Scientist: How does a small protein grip an exposed strand edge flanked by aromatic rings and charged side chains? That is the problem posed by this SPOR domain-containing protein from Brevundimonas.

The target sequence is PAREPARTAARAPAGRWAVQVGAFRDEKVANDWLTELNRRFRTQFAAAERNVQTAGDWYRSRFTGLTETGAKSACEALAERRVTCMVIGPD

The starting minibinder, 64 residues long, is MNYPGYRLVFMFSGKEQEKLADRFLKELEEKNVKDEEKFKEIAKKYEREAKKQGGKLTVQVYPQ

Predicted starting complex, target first:
């Protein structure tokens, strides 16, 4: 039978929470924003994955794979520096 | 499309607020808006409309 690679304790995600740090009409701008914030807020996003969610004409800059507490703490840190941030739950 | 000298960062909570963000950008182009005070003035109109819809829209302006 074929191997079942996806079943071996499917890499438990560190978390199912995310933060969205912006939406843009230009994909390059969305990626540039993530790169910039990843550098400026390394502690908050070191374990996060970067994701640009594309839907329609908008590119949404997100850091994913966070715990609930991690997402909320990240948005608090960004708010202190006047950076917009929205916590996104798993649902 | 970026506006020279500024980065506009959008946040919207749902599809209806996304449509408001689209309309905001179209209004900026129609009125050839290029200054920060006008961006904020027009943005407030759409942010209030998003609130009436039960959602949220914010537009942040960052100098580049």
């Amino acid at each position: 039978p074929a191997r079942e690679p996806a079943r071996t304790a499917a890499r438990a995600p560190a978390g199912r929470w995310a933060v969205q740090v912006g939406a843009f009409r230009d994909e390059k701008v969305a990626n540039d924003w993530l790169t910039e914030l990843n550098r400026r807020f390394r502690t908050q996003f070191a374990a996060a994955e970067r994701n640009v969610q594309t839907a329609g004409d908008w590119y949404r800059s997100r850091f994913t794979g966070l715990t609930e507490t991690g997402a909320k703490s990240a948005c608090e840190a960004l708010a202190e520096r006047r950076v917009t941030c929205m916590v996104i739950g798993p649902d | 499309m970026n506006y020279p000298g500024y980065r506009l960062v959008f946040m919207f909570s749902g599809k209806e607020q996304e449509k408001l963000a689209d309309r905001f950008l179209k209004e900026l182009e129609e009125k050839n808006v290029k200054d920060e005070e006008k961006f904020k003035e027009i943005a407030k109109k759409y942010e209030r409309e998003a609130k009436k819809q039960g959602g949220k829209l914010t537009v942040q302006v960052y100098p580049q």

Colleague: The binder's first strand pairs its F10 backbone with target A23, while binder R7 and V9 lie against target F24 and W33. Its first helix covers target W58. These complexes are models, so every binding outcome is a prediction rather than a measurement.

Scientist: The first trial is M11H+E18F. Binder M11 rests against target Q20, V21 and T84 through M86, while E18 touches target W58 and forms a salt bridge with R60. What happens?

Colleague: Computed binding drops sharply, and no reliable pose emerges. A polar ring at 11 or the lost charge at 18 could be responsible.

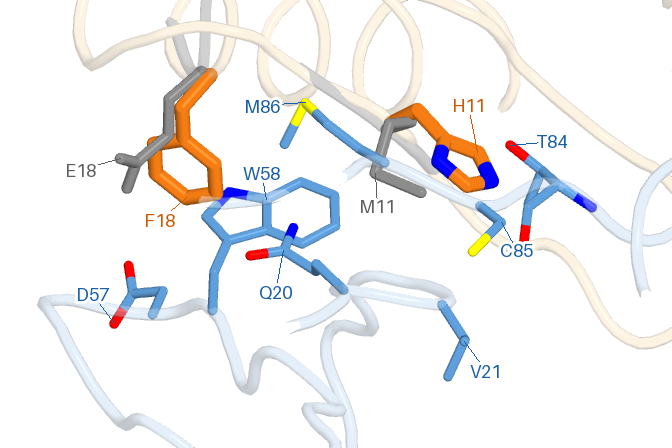
M11H+E18F laid onto the earlier pose near target V21, W58 and M86, with old side chains gray, new ones orange and target residues blue. These views use one predicted model apiece and draw its polar contacts as dashes; the text counts only contacts that most of the models share.

Scientist: What about E18D+Q60L? Binder Q60 touches target T84 and hydrogen-bonds to the backbone of R82 and T84.

Colleague: It ranks far worse, again without a trustworthy pose. Leucine cannot make those bonds, and aspartate may fall short of target R60.

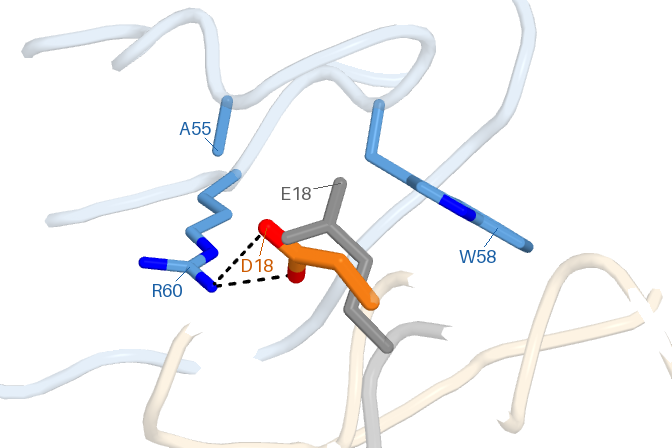
E18D with target A55, W58 and R60.

Scientist: In D22E+L25F, binder D22 starts out pairing with target R25 and hydrogen-bonding to W58, and L25 touches both.

Colleague: That is a poorer predicted binder. E22 touches W58 but loses both polar links and approaches the like charge of target D57, while F25 touches only R25. Both larger side chains may fit badly here.

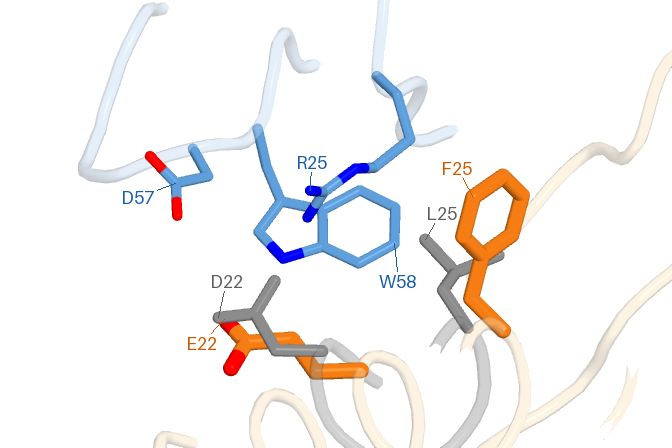
D22E+L25F with target R25, D57 and W58.

Scientist: And R7H+D22V? Besides touching the target's rings, binder R7 forms a salt bridge with target E36, and D22 has its links to R25 and W58.

Colleague: It comes out far behind in the prediction, with no dependable placement. Giving up both salt bridges is a plausible cause.

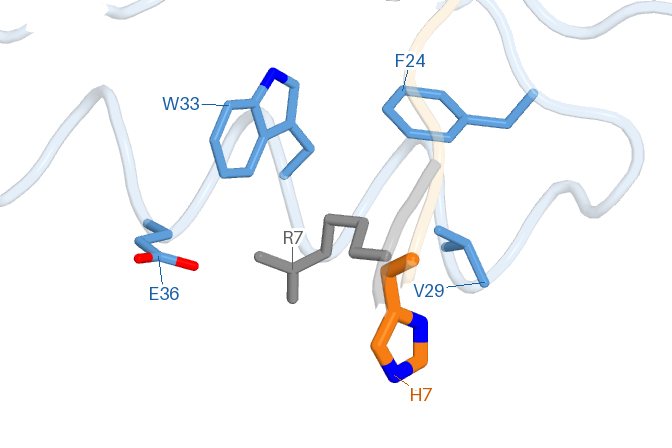
R7H laid onto the earlier pose near target F24, W33 and E36.

Scientist: How does M11Y fare alone, where methionine lies between target V21 and M86?

Colleague: It is predicted to bind much more weakly, and its pose is uncertain. The ring may be too large, or its hydroxyl may be buried without a partner.

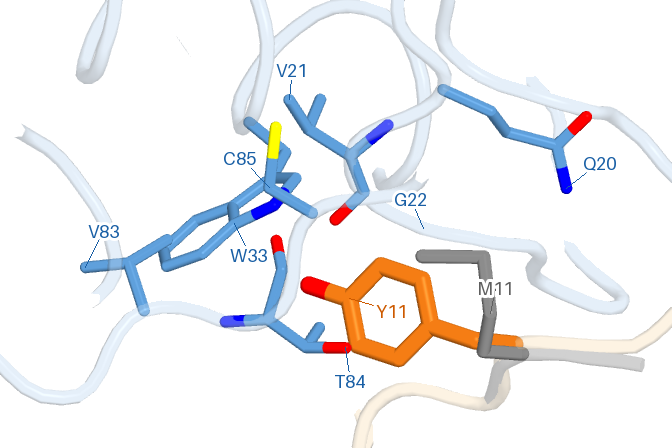
M11Y laid onto the earlier pose near target V21, G22 and T84.

Scientist: M11F+Y62F changes that same methionine, along with binder Y62, which touches target W33 and hydrogen-bonds to the R82 backbone.

Colleague: Computed binding goes up, and this becomes the baseline. F11 keeps methionine's contacts and adds target G22. F62 stays on W33 without the hydrogen bond, and binder Q60 gains one to target T84. Neither mutation can take sole credit, but a ring evidently fits at 11, which points to the hydroxyl as tyrosine's problem there.

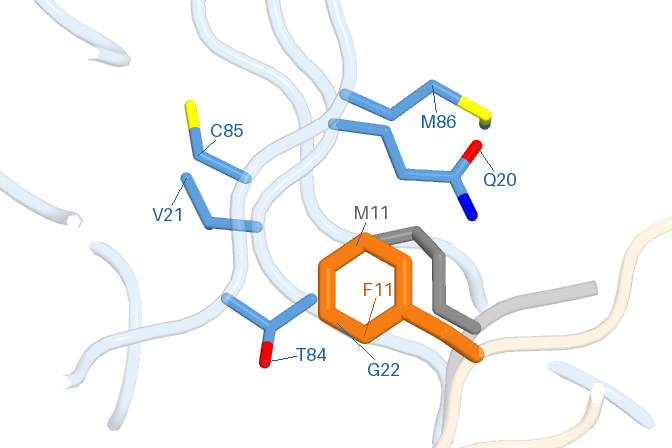
M11F with target Q20, V21, G22, T84, C85 and M86.

Scientist: F39I sits in the binder's second helix, where F39 has no lasting contact with the target. Does it matter?

Colleague: It ranks better and is carried forward. I39 also stays off the target, while binder N2 gains target V29 and F11 leaves Q20. Those contacts don't clearly explain the gain, which may come from the binder's internal packing.

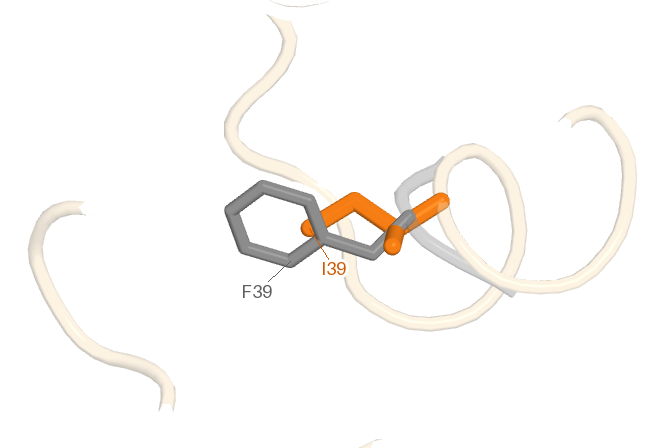
F39I, with no target residue near enough to draw.

Scientist: What of L8R+E18W? Binder L8 only grazes target A23 and F24, and E18 sits by W58 and R60.

Colleague: Computed binding falls steeply. R8 makes no sustained contact, and binder N2 leaves V29. W18 touches target A55, G56 and W58, with a backbone hydrogen bond to W58, but loses the salt bridge. Arginine may also disturb the binder's core.

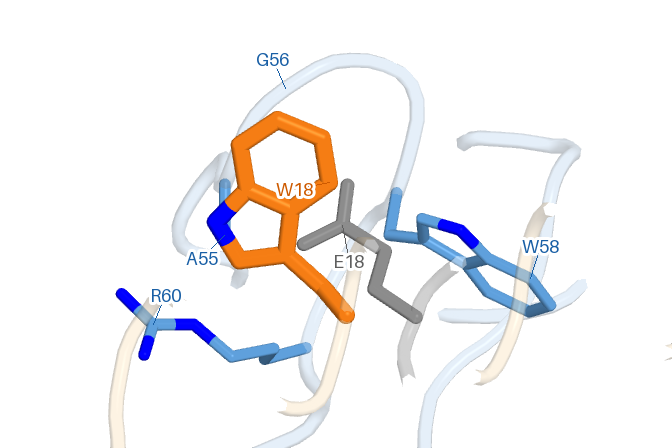
E18W with target A55, G56, W58 and R60.

Scientist: Then E36P+F62Y. The binder's own E36 lies off the interface in its second helix, and F62 rests on target W33.

Colleague: This is a much poorer predicted binder. Y62 recovers its bond to the R82 backbone, but binder N2 and F12 lose target V29 and R60, respectively. Proline could distort the helix, and the hydroxyl may carry its own cost.

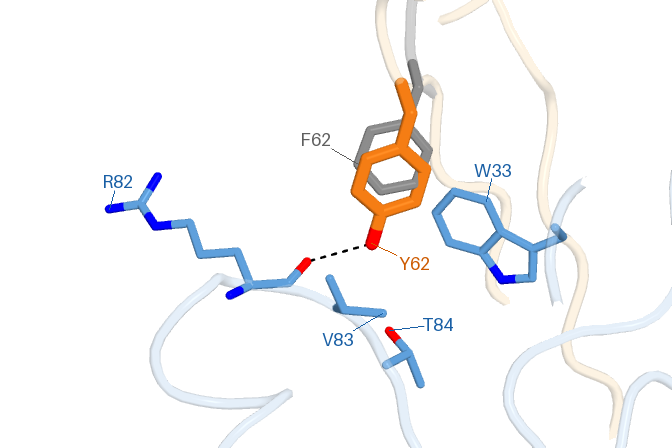
F62Y with target W33, R82, V83 and T84.

Scientist: What does M1Q do? Binder M1, in a loop, has a backbone hydrogen bond with target D26.

Colleague: The ranking is about unchanged, so the baseline stays. Q1 touches target R25 and bonds to the R25 and D26 backbone, but the binder's contacts with V29 and R60 fade. The gains and losses may cancel.

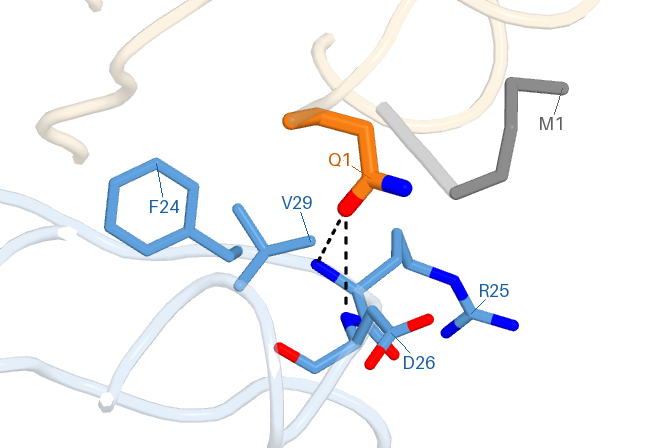
M1Q near target R25, D26 and V29, with the old binder laid onto the new pose.

Scientist: L8I+E36P alters two binder residues with little or no target contact. How does it rank?

Colleague: Worse. I8 merely brushes target F24, P36 stays away, and binder N2 and F12 again lose V29 and R60. Strain in the binder's fold is a possible reason. The drop is smaller than with E36P+F62Y, which casts some suspicion on Y62.

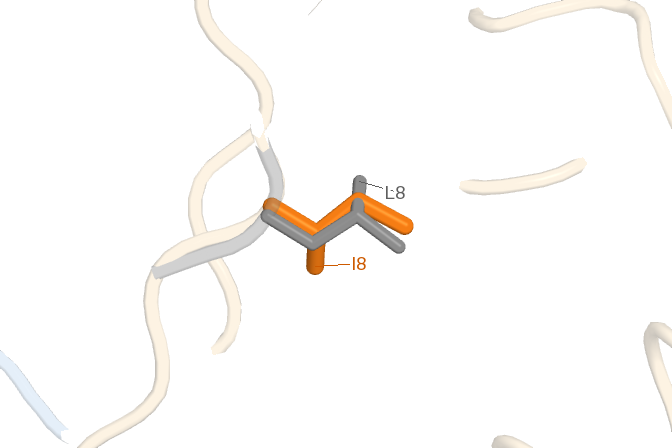
L8I, with no target residue near enough to draw.

Scientist: And M1Q+L25I? Binder M1 bonds to target D26, and L25 now touches just W58.

Colleague: It is predicted to bind more tightly and becomes the baseline. Q1 only skims target V29, I25 stays on W58, and binder F12 and E18 lose target R60. Since M1Q alone is neutral, isoleucine probably supplies the gain, perhaps through its branched shape, though the contacts don't show how.

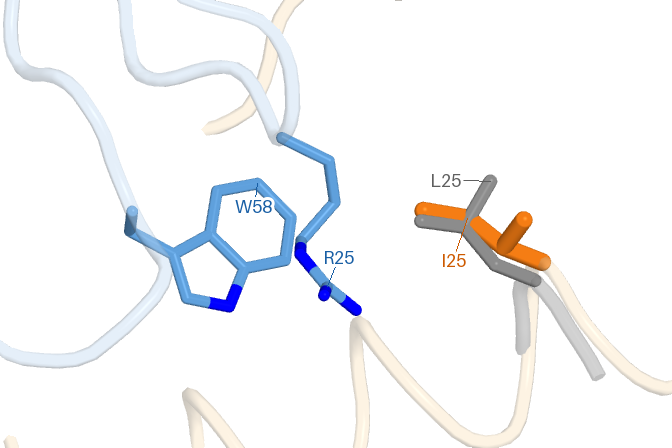
L25I with target R25 and W58.

Scientist: F10Y+F11Y adds hydroxyls to the binder's first strand. F10 pairs with target A23 and touches W58, while F11 covers V21, G22, T84 and M86.

Colleague: Computed binding goes down a long way. Y10 keeps its contacts and binder E18 gains a hydrogen bond to W58, but Y11 loses V21 and G22. That fits the idea that position 11 dislikes a hydroxyl, although Y10 may contribute.

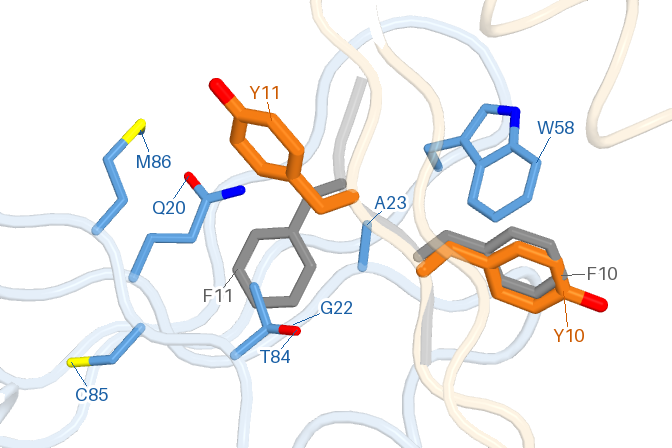
F10Y+F11Y with target G22, A23, W58, T84 and M86.

Scientist: I25L+F62Y restores two starting residues, where binder I25 meets target W58 and F62 meets W33. What follows?

Colleague: It ranks far worse. Both contacts persist, Y62 bonds to the R82 backbone, and binder Q1 gains links to target R25 and D26. Undoing L25I probably explains part of the loss, and its size again suggests that Y62's hydrogen bond does not repay the cost of shedding water.

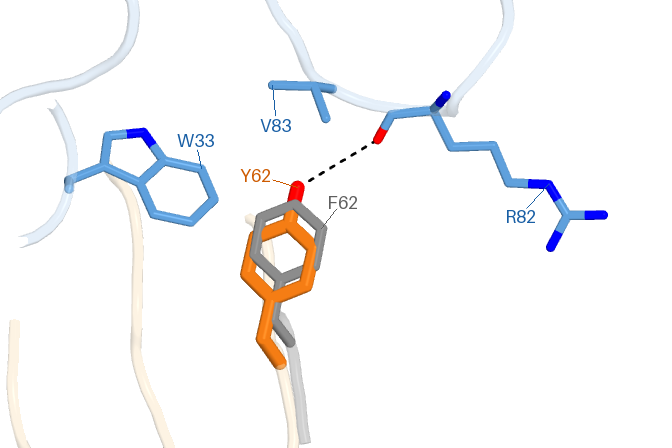
F62Y with target W33, R82 and V83.

Scientist: R7K keeps the charge of binder R7, which touches target F24 and W33 and pairs with E36. Is that enough?

Colleague: It comes out behind in the prediction. K7 retains only W33, and binder N2 leaves V29, though Q1 bonds to the target R25 backbone. Arginine's longer, flat-ended side chain probably spans the rings and the acid in a way lysine cannot.

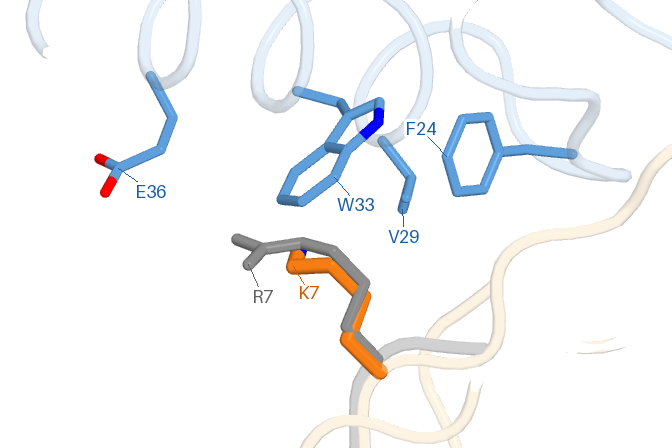
R7K with target F24, V29, W33 and E36.

Scientist: How about E18W alone, now that binder E18 touches only target W58?

Colleague: Computed binding goes down. W18 reaches target A55, G56 and W58, and binder F11 regains Q20. However, binder D22 loses its hydrogen bond to W58, F10 its packing against A23, and N2 its contact with V29. The bulky ring may push its neighbors out of position.

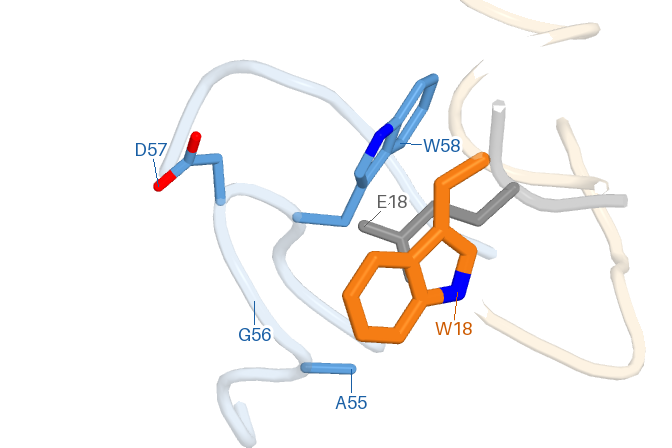
E18W with target A55, G56, D57 and W58.

Scientist: Which design is best overall?

Colleague: The one carrying M1Q+M11F+L25I+F39I+Y62F. It ranks far better than the start, and its interface is predicted with confidence.

Its sequence is QNYPGYRLVFFFSGKEQEKLADRFIKELEEKNVKDEEKIKEIAKKYEREAKKQGGKLTVQVFPQ

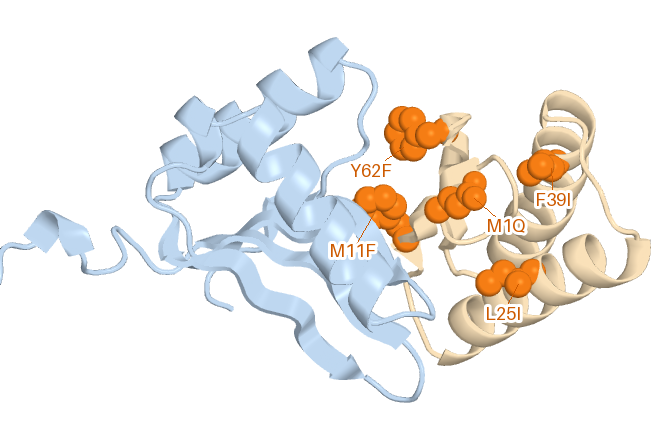
The final complex, with the target pale blue, the binder pale orange and side chains that differ from the start as orange spheres.

Scientist: So what does this target want from a binder?

Colleague: The predictions favor a strand that pairs with target A23 through binder F10, with a nonpolar side chain at 11, here phenylalanine, against target V21, G22, T84 and M86. Target F24 and W33 take binder V9 and an arginine at 7 that also reaches target E36, with F62 joining them on W33.

Around target W58, they favor binder F10 and F12, with compact helix residues at A21 and I25. The best design also keeps binder D22 paired with target R25, and Q60 bonded to target R82 and T84, though neither is tested alone. Away from the interface, isoleucine is favored over phenylalanine at binder position 39.

The predictions argue against tyrosine at binder position 11, lysine at 7 and tryptophan at 18. Less firmly, because they come with other mutations, they also argue against tyrosine at 62, larger residues at 22 and 25, and proline in the binder's second helix.